# Mutants of an antibody Fv against a TrfB repressor domain protein

The target was a bacterial TrfB transcriptional repressor protein domain-containing protein.

Target sequence: MTAEQYDALVKLMRGSPDSAGNLAARRVLVDGVSKAEAGRETGASRSTVHLTVKRYIEGYELMKKVFSS

Starting Fv, numbered sequentially along each chain: VH: EVQLVQSGAEVKKPGASVKVSCKASGYTFTDYYMHWVRQAPGQGLEWIGYIDPDDGDTTYARKFQGRVTMTADTSTSTVYMELSSLRSEDTAVYYCARTVTSTPGDLAYWGQGTLVTVSS VL: DVQVTQSPSSLSASVGDRVTITCRSSQSSSSLKAFLDISWYLHKPGKAPQLLIYEDSNRASGVPDRFSGSGSGTDFTLTISSLQPEDFATYYCQQGLGGILTFGQGTKVEIK

This is the structural model for those sequences.
């Protein structure tokens, strides 16, 4: 996922881009950093990192499915 | 270094079940999805499904829904794939494979494969 | 359901040849290319598959630069610019969509 795709996805899904969860998820989905490392960098809890990452994976996959037809 | 080590070859009769293990090392087990892919003799690669070891969530290919169960044991860093109601066409080499990143998709690291033979 | 079709099913080539393998998805990506995840794998009998290309054009770690991937509209290609003896294998493309992975049927490359 590119930075531009991630940032657009956060806006469309009305996420909070400055939250610790979103900062961590961006590191994971854009930069390929592990969930554990992203949690250490941002202070986000393990569950927050996991759920935020999953939220935007699901959004990304839904957009691919809907717009690829 | 990332390593995926699978359980040994299995011989089963039709109607039985098989459970193949995949022990992961060299990375944080719960950070990456684990997929299962098989290849029957003379056939191409066939995706079976994946598990997220962080929460146990699974997605299975439609062909295998109702016959496959994937589980993860975080205490041993091991994923299991169980296939039930075996038929001769389930004879294949079964691979576990880990994704490149923490997102589902591209399979960079593969286990050595486990031959499952289903014969009467 | 996404279908992924490779072309050709097999080919014979000489060392040094340029080889191109095509992968076509039943899902068009021309308007949304940035969301498409096409990967390419090399598979030899008795060995685990090897990831060559992911996200259309990125070479996996340790993959020689003679391997390249590209995509346009309905078609995606793997190119081997100068075929080497170790490159005889079966090649698979794979698409991920909606969390579902679909492999192409494979292309066997035989070296003469």
């Amino acid at each position: 996922m590119t930075a531009e795709q991630y940032d657009a996805l956060v806006k469309l899904m009305r996420g909070s881009p400055d939250s610790a969860g979103n900062l961590a998820a961006r590191r994971v989905l854009v930069d390929g950093v592990s969930k554990a490392e992203a949690g250490r960098e941002t202070g986000a809890s393990r569950s927050t990192v996991h759920l935020t990452v999953k939220r935007y994976i699901e959004g990304y996959e839904l957009m691919k499915k809907v717009f690829s037809s | 270094e990332v390593q995926l080590v699978q359980s040994g070859a299995e011989v089963k009769k039709p109607g039985a079940s098989v459970k193949v293990s995949c022990k992961a090392s060299g990375y944080t087990f719960t950070d990456y999805y684990m997929h299962w892919v098989r290849q029957a003799p003379g056939q191409g690669l066939e995706w079976i499904g994946y598990i997220d070891p962080d929460d146990g969530d699974t997605t299975y290919a439609r062909k295998f829904q109702g016959r496959v169960t994937m589980t993860a044991d975080t205490s041993t860093s091991t994923v299991y794939m169980e296939l039930s109601s075996l038929r001769s066409e389930d004879t294949a080499v079964y691979y576990c494979a880990r994704t490149v990143t923490s997102t589902p998709g591209d399979l960079a690291y593969w286990g050595q494969g486990t031959l499952v033979t289903v014969s009467s | 359901d996404v279908q992924v079709t490779q072309s050709p099913s097999s080919l014979s080539a000489s060392v040094g040849d340029r080889v191109t393998i095509t992968c076509r998805s039943s899902q068009s990506s021309s308007s949304l290319k940035a969301f498409l995840d096409i990967s390419w794998y090399l598979h030899k009998p008795g060995k685990a598959p090897q990831l060559l290309i992911y996200e259309d054009s990125n070479r996996a770690s340790g993959v020689p630069d003679r391997f390249s991937g590209s995509g346009s509209g309905t078609d995606f290609t793997l190119t081997i610019s100068s075929l080497q003896p170790e490159d005889f294998a079966t090649y698979y493309c794979q698409q991920g969509l909606g969390g579902i992975l679909t492999f192409g049927q494979g292309t066997k490359v035989e070296i003469k």

Every complex described here was modelled, and every binding outcome was predicted from those models rather than measured.

## The VH loops and CDR-L1

The first mutant combined VH D31Y + VH D55L + VL F35L. VH Asp31 had rested against target Ser34 and Lys35, while VH Asp55 had hydrogen-bonded to target His50 and formed a salt bridge with Lys54. VL Phe35 had covered target Tyr60, Met63 and Lys64.

In the prediction, these mutations seemed to hurt binding, and the starting design remained the parent sequence. No reliable pose emerged. Losing a charge pair and shrinking an aromatic contact were both plausible costs.

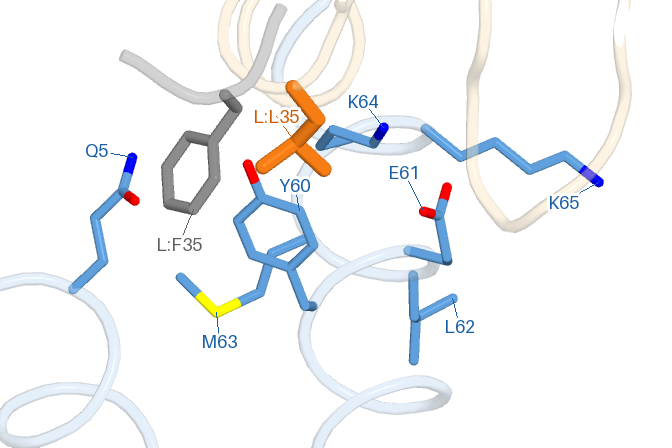
VL F35L, overlaid on the parent pose near target Tyr60, Met63 and Lys64, with the old side chain gray, the new one orange and target residues blue. In every panel, a dashed line is a polar contact in that particular model; the description keeps to bonds found in a majority of the models.

VH T103I + VH P104A altered neighbouring CDR-H3 residues. Both had touched target Ile57, and the threonine had also reached target Leu29. The modelled association was disfavored relative to the parent sequence, and the Fv could not be placed with confidence. Replacing proline may have loosened the loop, although the isoleucine could also have been responsible.

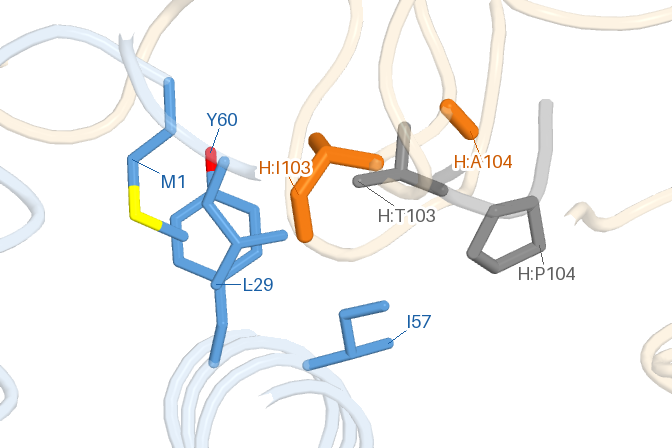
VH T103I + VH P104A beside target Leu29, Ile57 and Tyr60.

Next came VH D31W + VH S102I + VL L32M. VH Asp31 had lain against target Ser34 and Lys35, VH Ser102 had grazed that stretch and target Val28, and VL Leu32 had contacted target Phe67. This mutant was expected to bind less tightly. Its pose was uncertain, so crowding by the larger VH side chains was only a possible explanation.

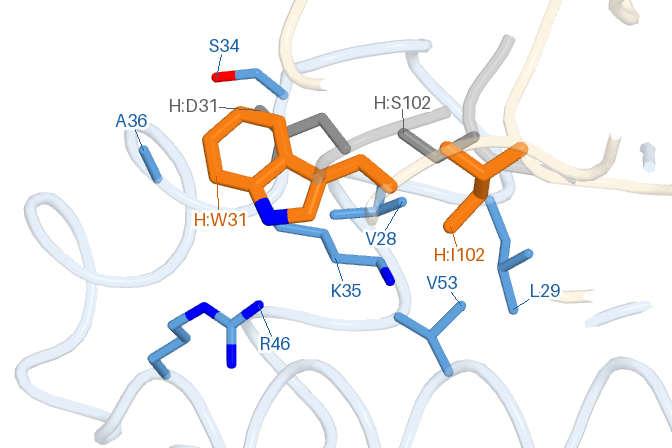
VH D31W + VH S102I near target Val28, Ser34 and Lys35.

VH S102D changed only the serine that had skimmed target Val28, Val33, Ser34, Lys35 and Ile57. The mutation appeared to weaken predicted binding and left no dependable pose. Despite the nearby lysine, a carboxylate may have been poorly suited to the hydrophobic side chains and backbone carbonyls there.

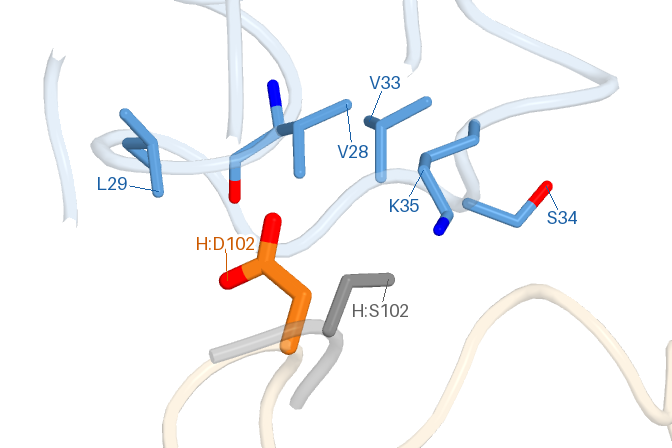
VH S102D, overlaid on the parent pose beside target Val28, Val33 and Lys35.

In VH T103F + VL S28Q, the threonine had touched target Leu29 and Ile57, and the serine had shared a backbone-to-backbone hydrogen bond with target Ser68. Association was computed to be less favorable than for the parent sequence. The model gave no trustworthy contacts to explain this, though a rigid ring might have fitted poorly at VH 103.

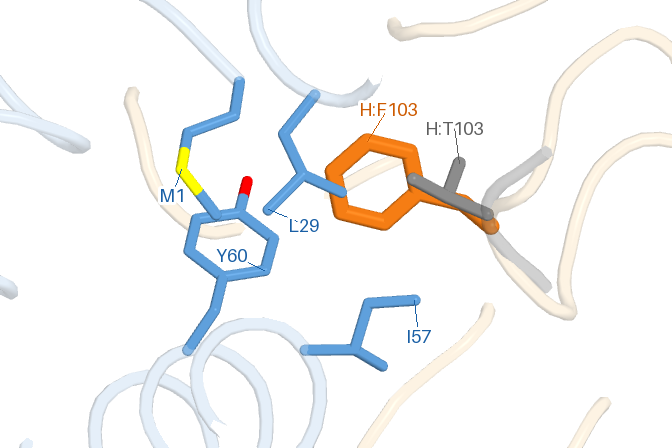
VH T103F among target Met1, Leu29, Ile57 and Tyr60.

VH Y33E + VH D55Y + VL Q27H replaced the aspartate that had engaged target His50 and Lys54. The other positions had made only faint contact, VH Tyr33 with target Lys54 and Ile57, and VL Gln27 with target Ser68 and Ser69. Weaker binding was expected, and the pose was unresolved. As in the first mutant, losing VH Asp55 was a reasonable suspect, but it was never changed alone.

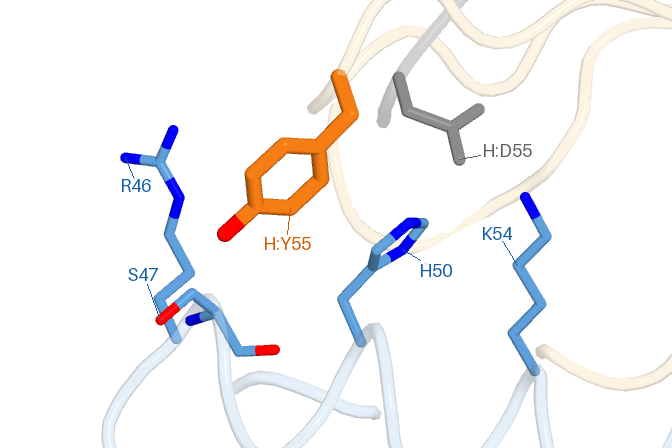
VH D55Y near target Arg46, His50 and Lys54.

## CDR-L3 and CDR-H2 along the target helix

VL G96F placed a ring on a CDR-L3 glycine whose backbone had hydrogen-bonded to target Lys64. It seemed to help predicted binding greatly, and this mutant became the parent sequence.

VL Phe96 kept the backbone bond and lay against target Glu61. Elsewhere, VH Asp31 gained a hydrogen bond to the backbone of target Ala36, and VH Ser102 settled against target Lys35. A glutamate offers methylene groups as well as a charge, so the ring probably added nonpolar contact where glycine had no side chain to offer.

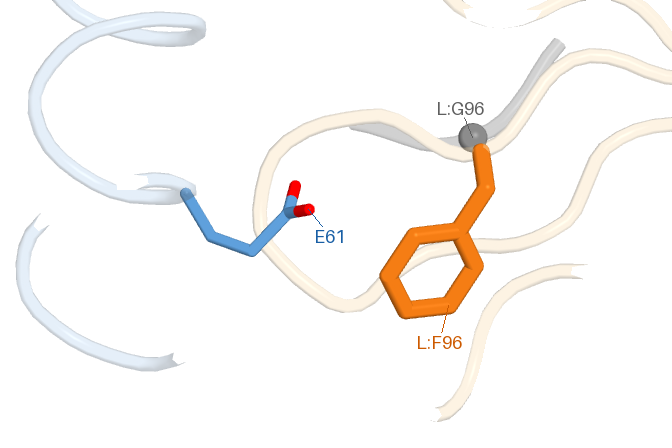
VL G96F beside target Glu61.

VH D52Q exchanged a CDR-H2 aspartate, salt-bridged to target Lys54, for a longer neutral amide. Predicted association was disfavored relative to the new parent sequence. VH Gln52 leaned on target His50 and the salt bridge disappeared, suggesting that the charge pair was worth more than the contact that replaced it.

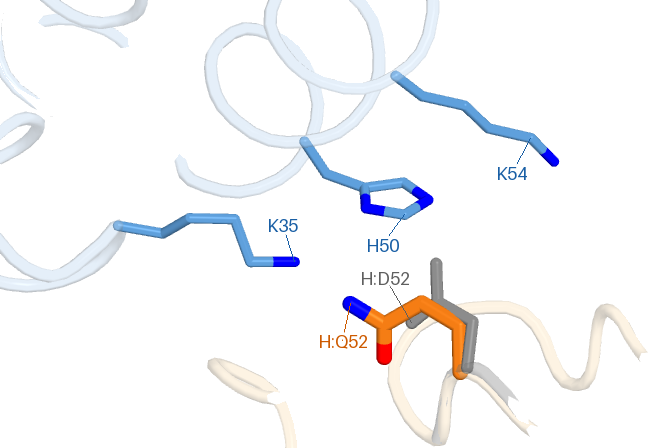
VH D52Q with target Lys35, His50 and Lys54.

## CDR-H3 and its neighbouring loops

VH S102R + VH T103L + VL L36D followed. In the parent sequence, VH Ser102 had contacted target Lys35, VH Thr103 had contacted target Ile57, and VL Leu36 had only brushed target Lys64. The mutant was expected to bind more tightly, and all three mutations were carried forward.

VH Arg102 lay along target Val28 and hydrogen-bonded to the backbone of Gly32 and Val33. Arginine suits such a loop, since its long stem can cover nonpolar surface while its tip donates to exposed carbonyls. VH Leu103 spanned target Ile57 and Tyr60, whereas VL Asp36 made no stable contact. VH Pro104 gained contact with target Glu61, which lost its bond to the VL Gly98 backbone. The CDR-H3 contacts offered a likely explanation, but no single mutation could be credited.

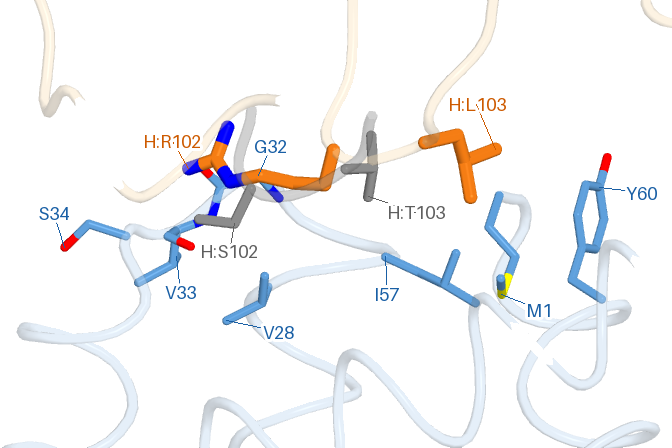
VH S102R + VH T103L with target Val28, Gly32, Val33, Ile57 and Tyr60.

VH Y33R + VL F35W changed two aromatics, the tyrosine by then resting on target Ile57 and the phenylalanine on target Tyr60, Met63 and Lys64. The pair seemed to hurt modelled binding severely, and no credible pose was obtained. Tryptophan may have been too large for its site, or arginine may have been repelled by target Lys54.

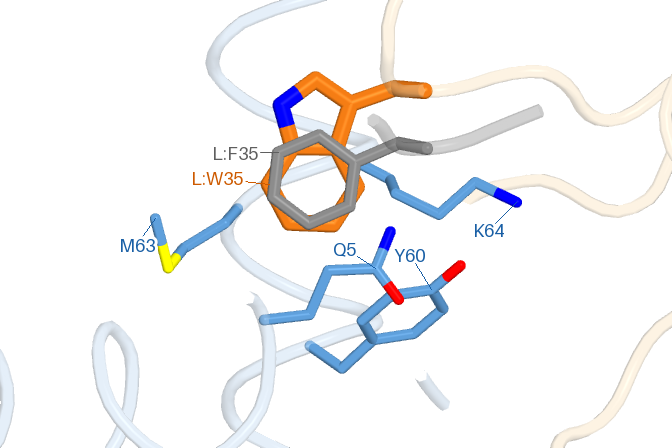
VL F35W near target Gln5, Tyr60, Met63 and Lys64.

The next mutant carried VH D57K + VH R102G + VL S31Q. VH Asp57 had paired with target Lys54 while sitting near the like charge of Glu58. VH Arg102 had held the target loop at Gly32 and Val33, and VL Ser31 had bonded to the backbone of target Phe67.

Computed association was strongly disfavored relative to the parent sequence. VH Lys57 formed a salt bridge with target Glu58 and VL Gln31 bonded to target Ser69, but VH Gly102 scarcely reached the target, and VH Thr30 lost its bond to target Arg46. The new polar contacts apparently could not make up for those surrendered.

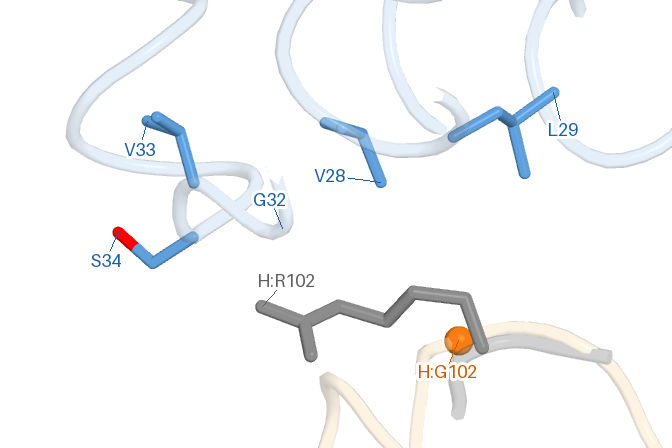
VH R102G beside target Val28, Gly32 and Val33.

VH L103D + VL F96M replaced the leucine lying on target Ile57 and Tyr60 and the ring lying on target Glu61. Binding was expected to be far weaker, and the model settled on no clear pose. Burying a charge against hydrophobic residues was probably costly, and methionine may have been a poor substitute for the flat ring.

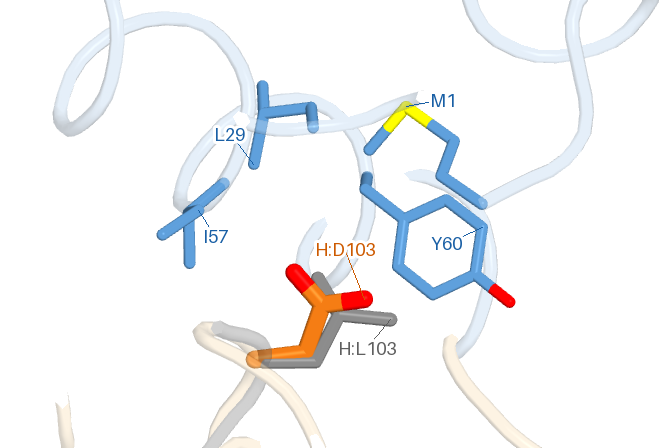
VH L103D, overlaid on the parent pose among target Met1, Leu29, Ile57 and Tyr60.

In VH R102L + VL L97Q, the arginine had engaged target Val28, Gly32 and Val33, and the leucine had touched target Lys64 and Ser68. These mutations appeared to do considerable harm to predicted binding.

VH Leu102 still covered target Val28 but could not hydrogen-bond to the loop, and VH Leu103 traded target Tyr60 for Leu29. VL Gln97 contacted target Lys64 and Lys65 and bonded to Ser68. This suggested that nonpolar contact alone was insufficient at VH 102, although the VL mutation may have contributed.

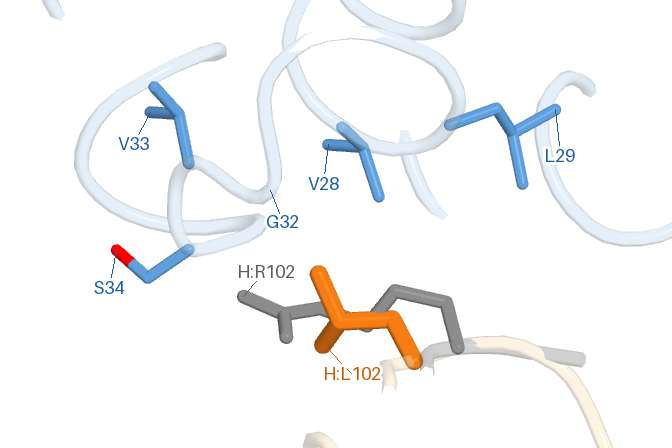
VH R102L next to target Val28, Leu29, Gly32 and Val33.

VH R102S + VH L103T + VL F96G restored the starting residues at positions that had engaged, respectively, the target's Gly32 loop, its Ile57 and Tyr60 patch, and its Glu61. Modelled association was much less favorable than for the parent sequence. VH Ser102 and Thr103 made only glancing contact, and VL Gly96 kept just its backbone bond to target Lys64. The smaller residues presumably left these surfaces poorly covered.

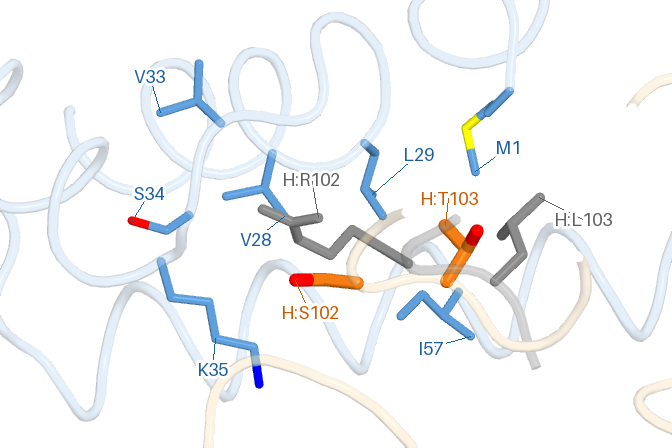
VH R102S + VH L103T near target Val28, Leu29, Lys35 and Ile57.

## CDR-L1 and the surface around target Tyr60

VH L103M + VL A34F changed the leucine on target Ile57 and Tyr60, together with a CDR-L1 alanine whose backbone had bonded to target Gln5. The mutant was expected to bind much more tightly and became the parent sequence.

VH Met103 retained the leucine's contacts and also reached target Met1. VL Phe34 preserved the backbone bond while laying its ring against target Gln5 and Ala8, and VL Gln27 picked up target Ser68 and Ser69. Both new side chains extended the interface onto the target's N-terminal region, a likely source of the gain, though their shares could not be separated.

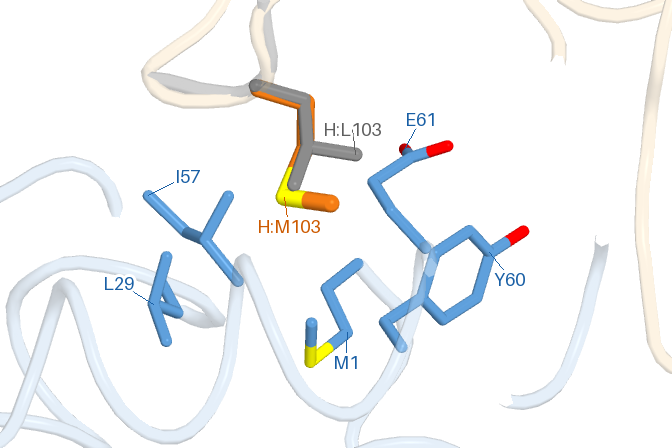
VH L103M with target Met1, Ile57 and Tyr60.

VL D36I removed an aspartate that, in this parent sequence, hydrogen-bonded to target Tyr60 and used its backbone to bond to target Lys64. The mutation seemed to hurt predicted binding badly. VL Ile36 made only a backbone bond to target Tyr60, while VL Gln27 lost its hydrogen bond to target Ser68 and VL Ser29 lost its contact there. Although it had made no stable contact when introduced, the aspartate now appeared to help position CDR-L1.

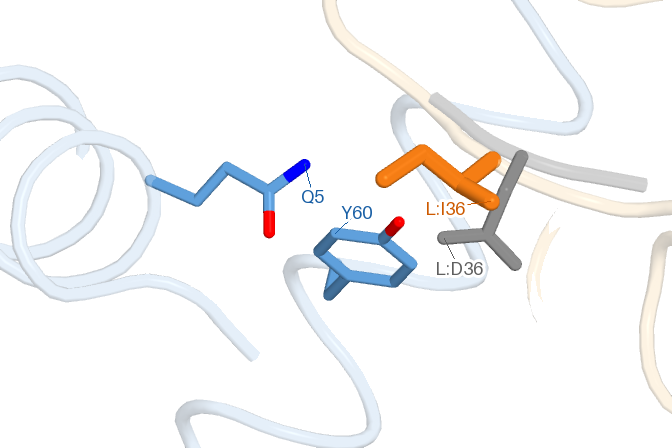
VL D36I beside target Gln5 and Tyr60.

VL F34L + VL D56T + VL F96H replaced the ring on target Gln5 and Ala8, a CDR-L2 aspartate with no lasting contact, and the ring on target Glu61. Predicted association was heavily disfavored relative to the parent sequence. VL Leu34 and His96 kept their backbone bonds but lost the side-chain packing, and VL Thr56 remained unengaged. The phenyl rings therefore probably supplied something that the backbone bonds alone did not.

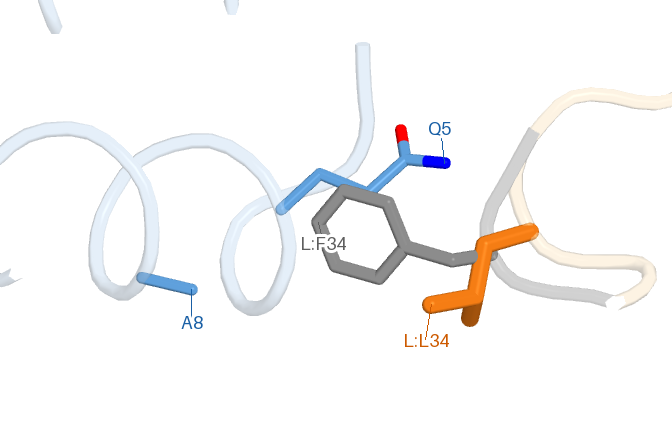
VL F34L beside target Gln5 and Ala8.

## The target's basic patch and C-terminal end

In VH Y33H + VH D54T + VL S29G, the aspartate had formed salt bridges with target Lys35 and Arg46 and hydrogen-bonded to His50. The tyrosine had lightly touched target Lys54 and Ile57, and the serine had rested on target Lys64 and Ser68.

The mutant was expected to bind far less tightly. VH Thr54 hydrogen-bonded to target Lys35 and touched His50, but the salt bridges were gone, as was the bond from VH Thr30 to target Arg46. VH His33 and VL Gly29 made only marginal contact. Lost charge pairing was a likely cause, perhaps compounded by a more flexible CDR-L1.

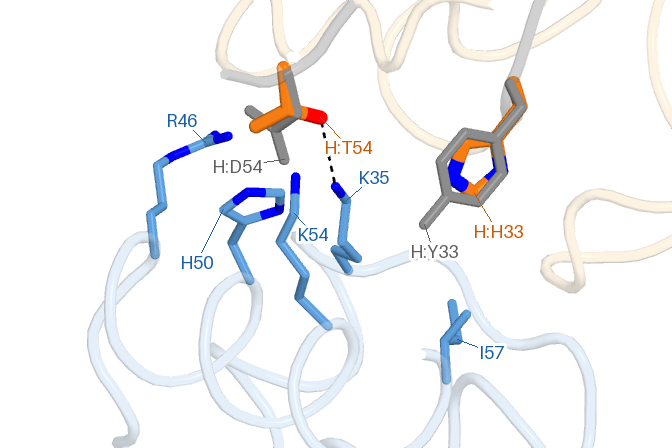
VH D54T + VH Y33H with target Lys35, Arg46, His50, Lys54 and Ile57.

## The whole interface

The best-ranked design carried VH S102R + VH T103M + VL A34F + VL L36D + VL G96F. It was predicted to bind far better than the starting Fv, and its interface was modelled with confidence.

Final sequence: VH: EVQLVQSGAEVKKPGASVKVSCKASGYTFTDYYMHWVRQAPGQGLEWIGYIDPDDGDTTYARKFQGRVTMTADTSTSTVYMELSSLRSEDTAVYYCARTVTRMPGDLAYWGQGTLVTVSS VL: DVQVTQSPSSLSASVGDRVTITCRSSQSSSSLKFFDDISWYLHKPGKAPQLLIYEDSNRASGVPDRFSGSGSGTDFTLTISSLQPEDFATYYCQQFLGGILTFGQGTKVEIK

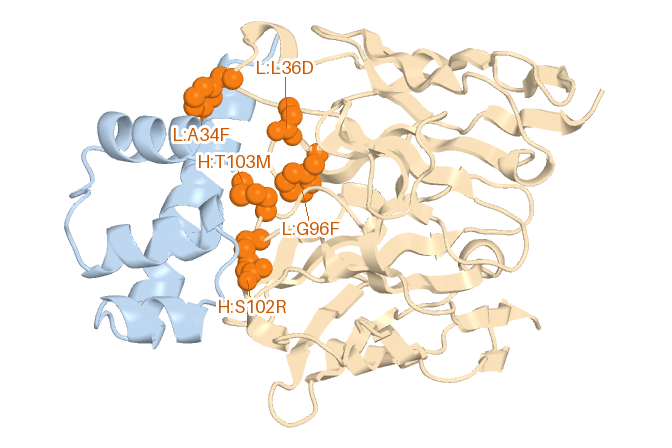
The final complex, with the target pale blue, the binder pale orange and side chains that differ from the start shown as orange spheres.

The predictions favored an acidic CDR-H2, with VH Asp52, Asp54, Asp55 and Asp57 facing target Lys35, Arg46, His50 and Lys54. In CDR-H3, they favored arginine at VH 102 to reach the target's loop backbone, and a flexible hydrophobic methionine at VH 103 against target Met1, Ile57 and Tyr60, with VH Pro104 alongside.

In VL, they favored phenylalanines at 34, 35 and 96 against the target helices, leucines at 32 and 97 near the target's C-terminal end, and aspartate at 36 bonded to target Tyr60. Single mutations supported VH Asp52, VL Asp36 and VL Phe96 directly, while the other preferences rested on combined mutants and modelled contacts.

The predictions argued against neutralizing the CDR-H2 aspartates, putting acids at VH 102 or 103, shortening those CDR-H3 side chains, replacing the VL phenyl rings, or placing isoleucine at VL 36.